Designing a nanobody against a DUF192 domain-containing protein

How do you hold on to a surface that mixes oily side chains with positive charges? That is the problem at this site on a DUF192 domain-containing protein from Coriobacteriaceae, where aromatic and aliphatic residues lie among arginines and a lysine. Our binder is a nanobody, and every structure and outcome here comes from prediction, with nothing measured at the bench.

Here is the target: MSFKYDIPCVATTRSGAEVPLSLRAAKTFRDKAIGYMGARSIAKFCGTVYSRGRSFHTLFMRIPVDVCWIGRFDPSNQSWPVVSLDASVAPWRILFAPRGAVGGIEVAPGTFTESDRPLLIRRLD

And here is the starting nanobody: QVQLQESGGGLVQPGGSLRLSCAASGRTDNAVFMSWFRQAPGKEREFVAVAVRFVPLTFYADSVQGRFTVSRDDAKNTVYLQMNSLKPEDTAVYYCAITILDSDGIFKMYWGQGTQVTVSA

Modelled complex:
Amino acid sequence: MSFKYDIPCVATTRSGAEVPLSLRAAKTFRDKAIGYMGARSIAKFCGTVYSRGRSFHTLFMRIPVDVCWIGRFDPSNQSWPVVSLDASVAPWRILFAPRGAVGGIEVAPGTFTESDRPLLIRRLD
Amino acid sequence: QVQLQESGGGLVQPGGSLRLSCAASGRTDNAVFMSWFRQAPGKEREFVAVAVRFVPLTFYADSVQGRFTVSRDDAKNTVYLQMNSLKPEDTAVYYCAITILDSDGIFKMYWGQGTQVTVSA
């Protein structure tokens, strides 16, 4: 099954760089539980937004993933604040939301670096 | 608060078959994954197979794809691993694991004690 990445976004990093993203929303409990299990790759600059979640996992994954921990979506500016980044999280991990995070965005590994982490991710639609 | 008991291991000839069982007890109603791992002497524990509880979805390590089948019996709270076309490189201790998503939204993983599978001429 291929994923449909229908949410165009831009991330603004600590240095002010703008990184284009194409996201899909995790809508069901099944989407949240499965994530990228079994995937051999994630398309560059693509990922999944989980608007609520106190824990994520990389169990049963074949590849690492970048995890952007996000706060509550702000509809007035169409964005998620980014609380922190876990870059290139290896398979076989269970992650816990840091203080201030209510959800997360998983993106292809190597999309971000911790030294120039994203601060904000804005929807363009 | 979750206990797992594997059974069904043993000695088998190359090309043979075994069926492993893992009975789960305790707080298992919020389980999301029931899975099998294995560890050969001197090697790290490796993934074998996983059954996703609420959908008919399974994943396998490449080395066992097409030879092993994971299944579950919800009435018995048990997961199975049918191992066919066994090879000497399948020799390992096989571990059952269960992953739960608790009421606080936290993923937790519990392990069994393991059962030995030996494939030898």

Numbering runs sequentially along each chain, without an antibody scheme. All three binding loops, CDR1 to CDR3, meet the target, as does part of the framework. Each variant changes nanobody residues and is compared with the parent sequence, meaning the best design up to that point.

We begin with Phe33→Gln in CDR1 and Phe107→Tyr in CDR3. Owing to this pair, the predicted complex weakens. In the parent, Phe33 rests on the target's Ala33, Met37, His57 and Phe60, while Phe107 lies against its Ser55, Phe56, His57 and Ile94. Both replacements add polarity, but the variant cannot be placed reliably, and we cannot apportion the blame.

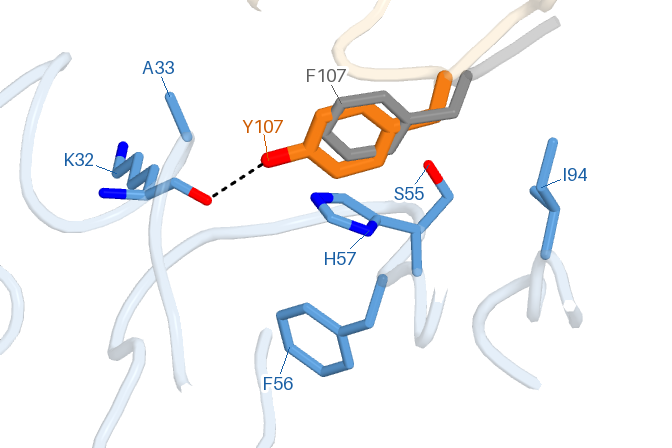
Phe107→Tyr near target Ser55, Phe56, His57 and Ile94, with the old side chain gray, the new one orange and target residues blue. These views use one predicted model apiece and draw its polar contacts as dashes; only those that persist from model to model count as bonds in the text.

Now take Val55→Thr in CDR2 with Thr99→Val in CDR3. Computed against the parent, the outcome is positive for binding. Position 55 stays against target Arg30. Thr99 only grazes target Leu59 and Phe60, whereas valine, with a methyl in place of the hydroxyl, settles against both. That nonpolar match is a plausible explanation, though either change could contribute. Both carry forward.

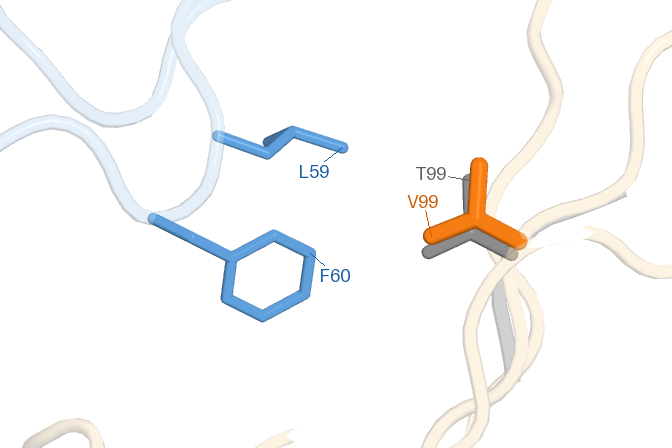
Thr99→Val beside target Leu59 and Phe60.

With Val50→Ala in CDR2 and Asp104→Asn in CDR3, predicted binding is weaker than for the parent. Alanine still reaches target Phe60, and position 104 still just brushes target Arg54. However, the nanobody's Val99 loses Phe60, and its Gly105 loses a hydrogen bond to target Ser55. Looser packing around Phe60 may be responsible, but the changes are not separated.

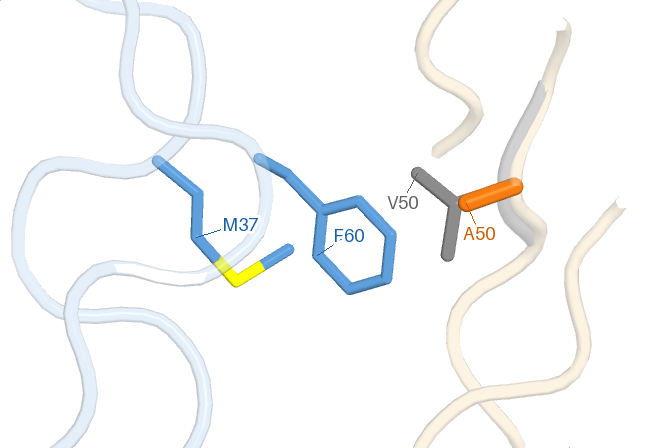
Val50→Ala near target Met37 and Phe60.

For the binder carrying Val32→Leu in CDR1 and Phe107→Gln, the modelled association is strongly disfavored. The parent's Val32 contacts target Phe29 and Ala33, and Phe107 covers the strand from Ser55 to His57. Leucine could crowd the first spot, and glutamine removes the ring from the second. Without a dependable structure, these remain guesses.

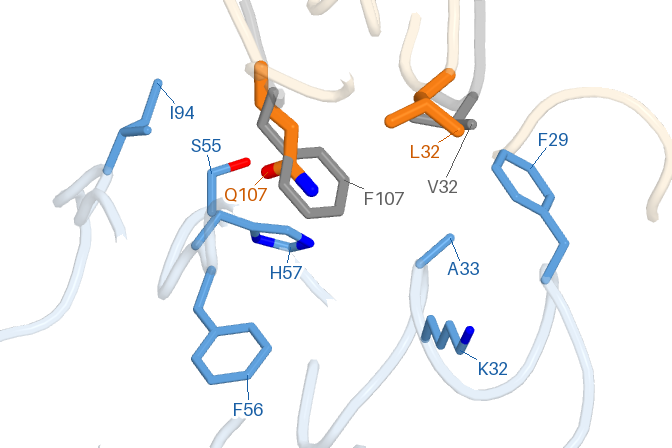
Val32→Leu and Phe107→Gln with target Phe29, Ala33, Ser55, Phe56 and His57.

The CDR3 pair Gly105→Asp and Ile106→Leu is worth a look, because it hardly moves predicted binding. Aspartate forms a salt bridge with target Lys32 and a hydrogen bond to the Arg54 backbone, while one of glycine's two bonds to Ser55 disappears. Leucine keeps isoleucine's partners, Arg54 and Phe96. The new polar contacts may only repay the cost of shedding water.

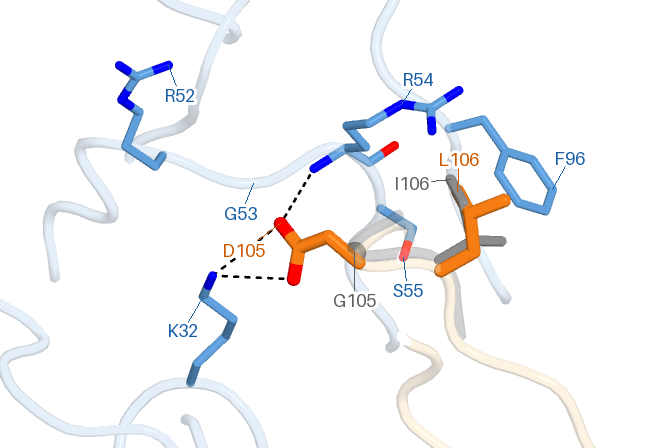
Gly105→Asp and Ile106→Leu among target Lys32, Arg54, Ser55 and Phe96.

Ser35→Pro, in CDR1, likely disfavors complex formation. Both residues touch target Phe60, but with proline the nanobody's Val99 loses that ring. Proline restricts the backbone and lacks an amide hydrogen, so it may disturb the surface that holds Phe60.

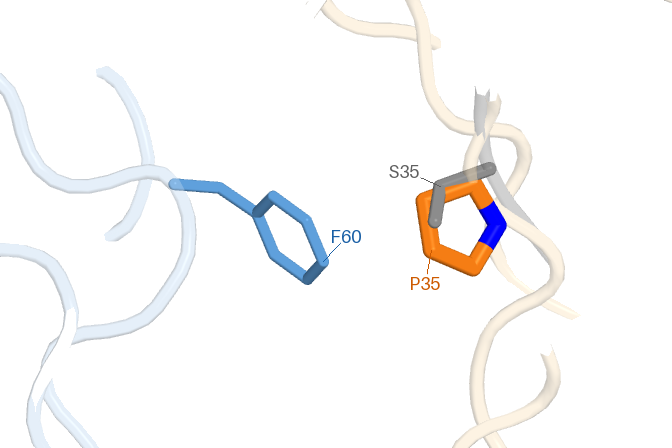
Ser35→Pro next to target Phe60.

With Asp104→Phe, the predicted complex holds about as before. The ring makes only the glancing contact with target Arg54 that aspartate did, and the nanobody's Gly105 drops a hydrogen bond to Ser55. Apparently a nearby arginine does not make this negative charge important.

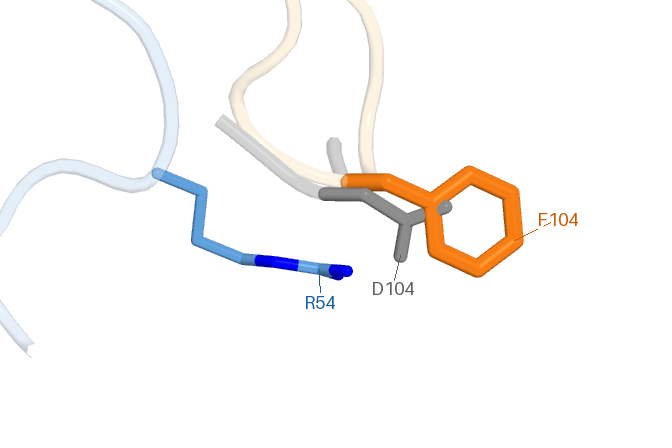
Asp104→Phe near target Arg54.

Next is Leu57→Asp in CDR2, and the computed outcome is strongly positive for binding. Leucine scarcely reaches target Arg30 and Ile34 in the parent. Aspartate sits against both and forms a salt bridge with Arg30. Its neighbors gain too, with Thr55 meeting target Phe29 and Phe59 meeting Ile34, although a few CDR1 and CDR3 contacts lapse. The charge pair probably anchors CDR2 against this target helix. Asp57 joins the parent sequence.

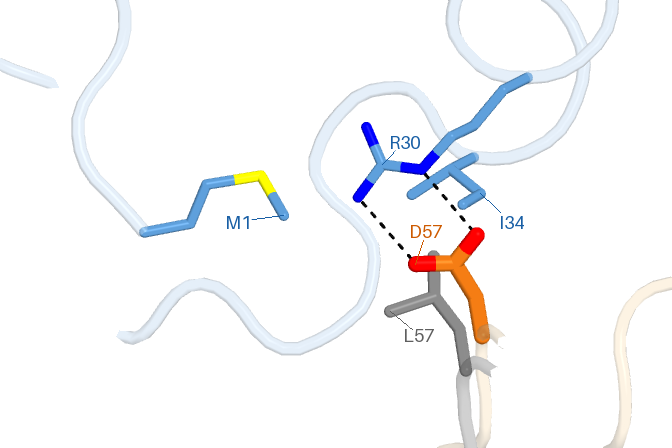
Leu57→Asp with target Arg30 and Ile34.

With Asp57→Ala and Phe59→Leu in place, both in CDR2, predicted binding is much weaker. Alanine gives up the salt bridge and has no lasting contact. Phe59 spans target Ile34, Met37 and Gly38, but leucine retains only Gly38. Either loss could be costly.

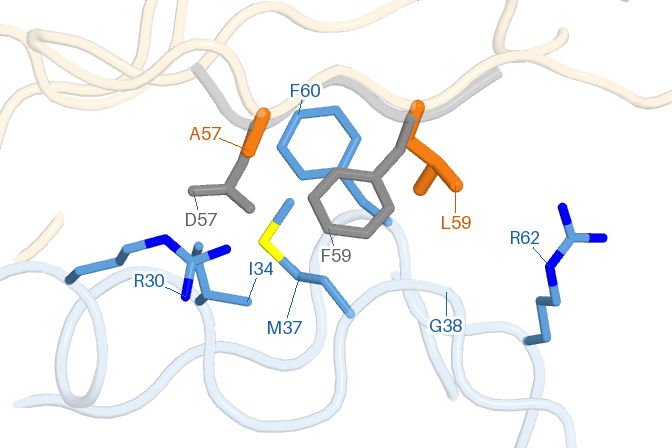
Asp57→Ala and Phe59→Leu near target Arg30, Ile34, Met37 and Gly38.

For the binder carrying Phe59→Ile alone, the modelled association is heavily disfavored. Isoleucine keeps target Met37 and Gly38 but misses Ile34, and the nanobody's Thr55 comes off Phe29. Being hydrophobic is evidently insufficient here, and the reach and flat shape of the ring seem to matter.

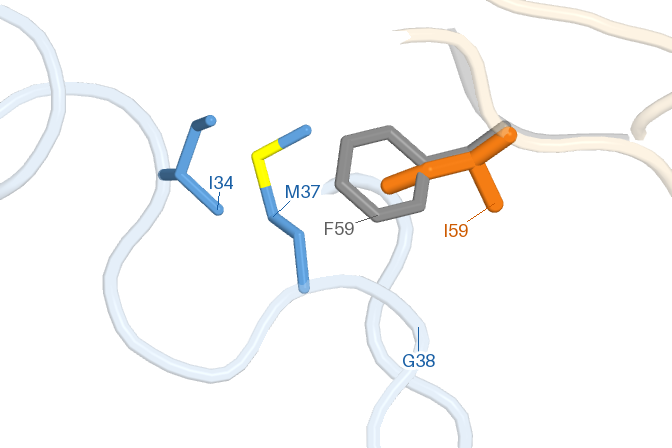
Phe59→Ile beside target Ile34, Met37 and Gly38.

Phe107→Arg deserves a look, because it impairs predicted binding. Arginine hydrogen-bonds to the backbone of target Ser55 and touches His57, but abandons the ring's contacts with Phe56 and Ile94. The nanobody's Ile106 also loses Arg54. A flexible, charged side chain seems a poor cover for this largely nonpolar patch.

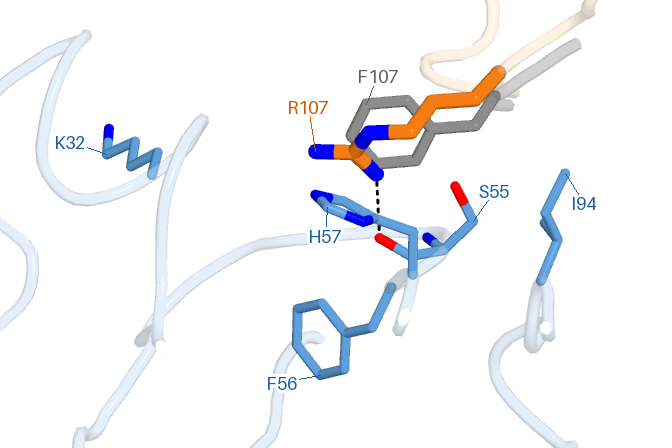
Phe107→Arg with target Ser55, Phe56, His57 and Ile94.

Phe59→Trp likely works against complex formation. Tryptophan keeps all of phenylalanine's partners, target Ile34, Met37 and Gly38, while the nanobody's Thr55 loses Phe29. The larger ring may nudge CDR2 out of position, though its own contacts do not explain the decline.

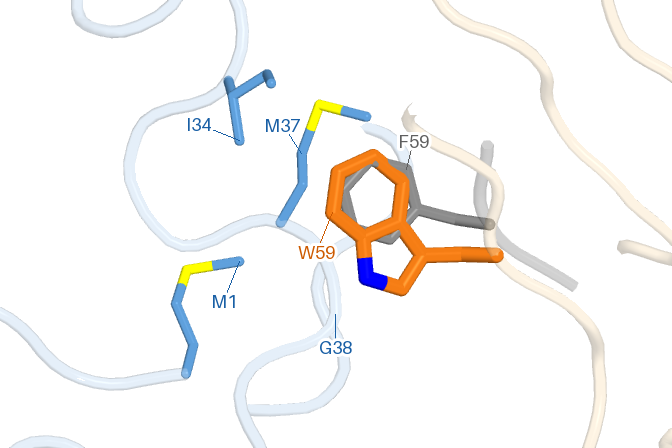
Phe59→Trp beside target Ile34, Met37 and Gly38.

Owing to Phe59→Leu together with Gly105→Ser, the predicted complex weakens sharply. Serine, like glycine, only skims target Arg54 and Ser55. Leucine touches Gly38 and Phe60 but loses Ile34 and Met37, and the nanobody's Thr55 and Val99 each lose a partner. Given the isoleucine result, position 59 is the likelier cause.

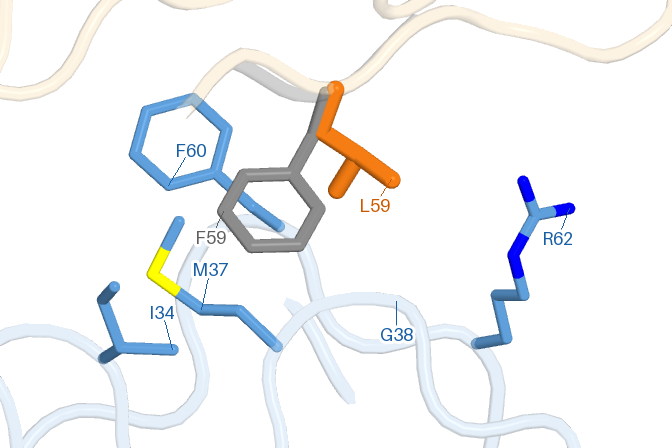
Phe59→Leu near target Ile34, Met37, Gly38 and Phe60.

When Val50→Leu is computed against the parent, the outcome is negative for binding. Leucine keeps target Phe60 and adds Met37, so the contacts alone offer no explanation. Recalling the alanine variant, we might infer that this space suits something valine's size.

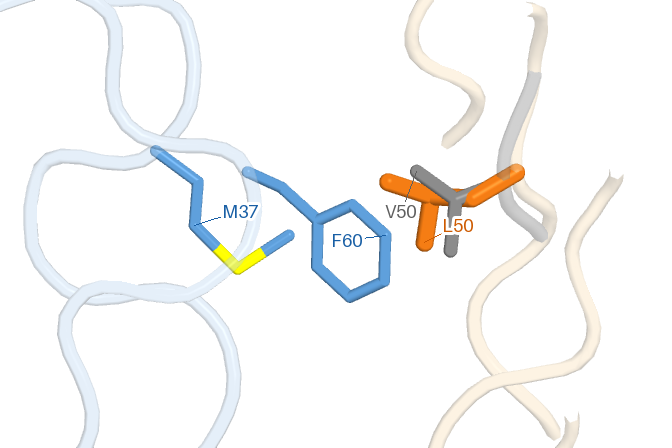
Val50→Leu with target Met37 and Phe60.

With Phe107→Ile in place, predicted binding is weaker than for the parent. Isoleucine touches the same target residues, Ser55, Phe56, His57 and Ile94, and keeps the hydrogen bond from its backbone to Ser55. A branched chain may cover them less fully than a broad ring does.

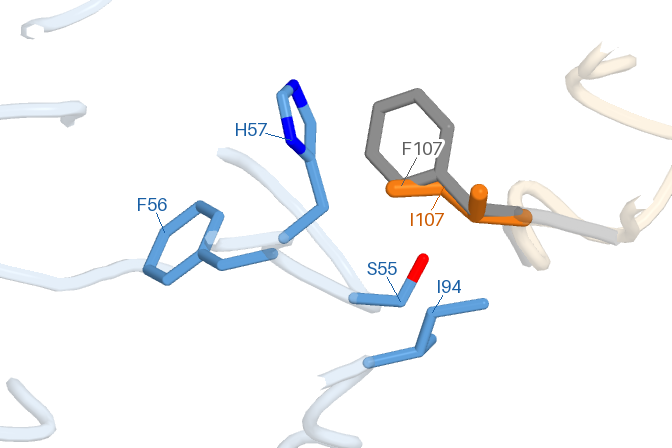
Phe107→Ile against target Ser55, Phe56, His57 and Ile94.

For the binder carrying Met34→Gly in CDR1 and Phe107→Trp, the modelled association is favored over the parent. Tryptophan retains phenylalanine's contacts, extends to target Ala33 and adds a hydrogen bond to the Ser55 backbone, presumably through its ring NH. The nanobody's Thr55 loses Phe29, so that contact appears dispensable. Position 34 has no stable target contact before or after. Tryptophan is the natural explanation, but glycine could act indirectly, and both carry forward.

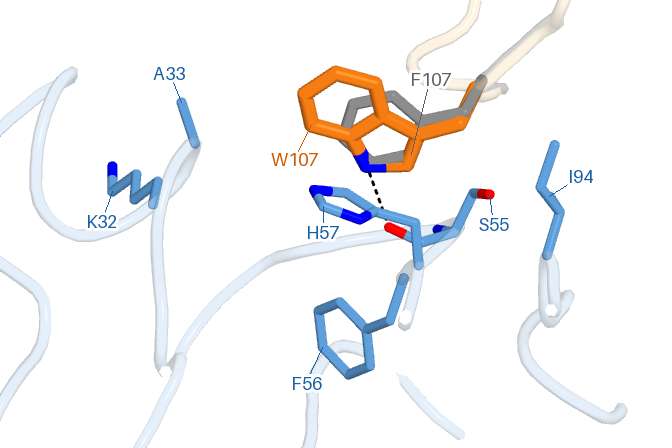
Phe107→Trp with target Ala33, Ser55, Phe56, His57 and Ile94.

The CDR2 pair Val52→Phe and Phe54→Met is worth examining, because it leaves predicted binding about level. Valine touches only target Ile34, while the new ring also reaches Phe29, Arg30 and Ala33. Meanwhile, methionine gives up position 54's contact with Phe29, and Thr55 and Asp57 lose packing against Arg30. Gains and losses may cancel, and the parent stays.

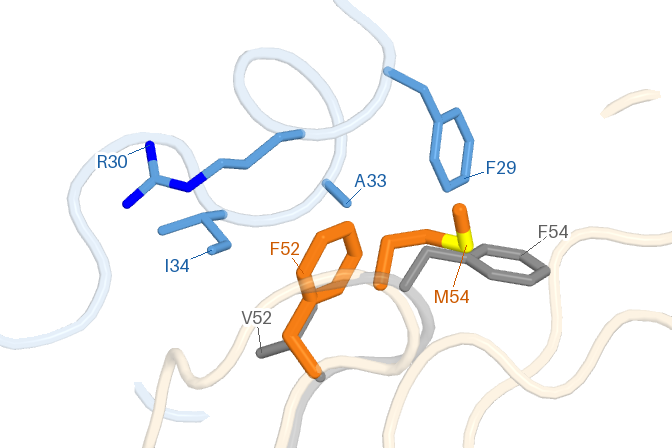
Val52→Phe and Phe54→Met along target Phe29, Arg30, Ala33 and Ile34.

Asp104→Ser with Lys108→Met, in CDR3, likely leaves complex formation unaffected. Position 104 here bonds to target Arg54 through its backbone, which serine does equally well. Position 108 only brushes target Ile94 either way. Neither side chain appears to contribute much.

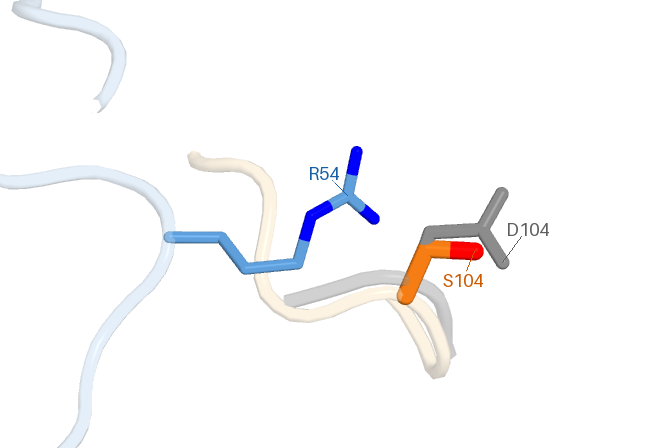
Asp104→Ser near target Arg54.

The best design overall therefore carries Met34→Gly, Val55→Thr, Leu57→Asp, Thr99→Val and Phe107→Trp. It has a confidently modelled interface and is predicted to bind far better than the starting nanobody.

Here is its sequence: QVQLQESGGGLVQPGGSLRLSCAASGRTDNAVFGSWFRQAPGKEREFVAVAVRFTPDTFYADSVQGRFTVSRDDAKNTVYLQMNSLKPEDTAVYYCAIVILDSDGIWKMYWGQGTQVTVSA

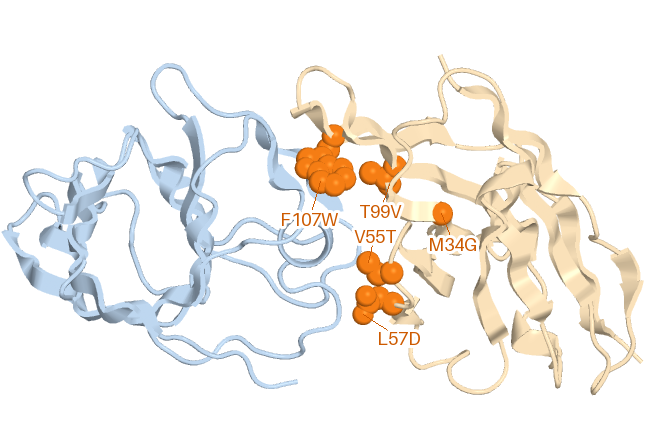
The final complex, with the target pale blue, the nanobody pale orange and side chains that differ from the start as orange spheres.

So what does this target want? The predictions favor an aspartate at nanobody position 57 to pair with target Arg30, the clearest gain from a single change. They favor phenylalanine at 59, across target Ile34, Met37 and Gly38, and a broad aromatic at 107, over the Ser55 to His57 strand and Ile94. Tryptophan looks best there, though it is tested only alongside Gly34.

Around target Phe60, they favor a close fit, with serine at nanobody position 35 and valines at 50 and 99. The nanobody's Phe33, Phe37 and Phe47 complete that enclosure, and its Asp62 pairs with target Arg40 and Arg62, but none of these four is changed on its own.

The predictions argue against aliphatic side chains or tryptophan at 59, arginine or isoleucine at 107, proline at 35 and resizing Val50. Position 104 looks tolerant, and the variant with a salt bridge to target Lys32 gains nothing overall. Here, an extra contact seems to pay only when its shape and chemistry suit the spot.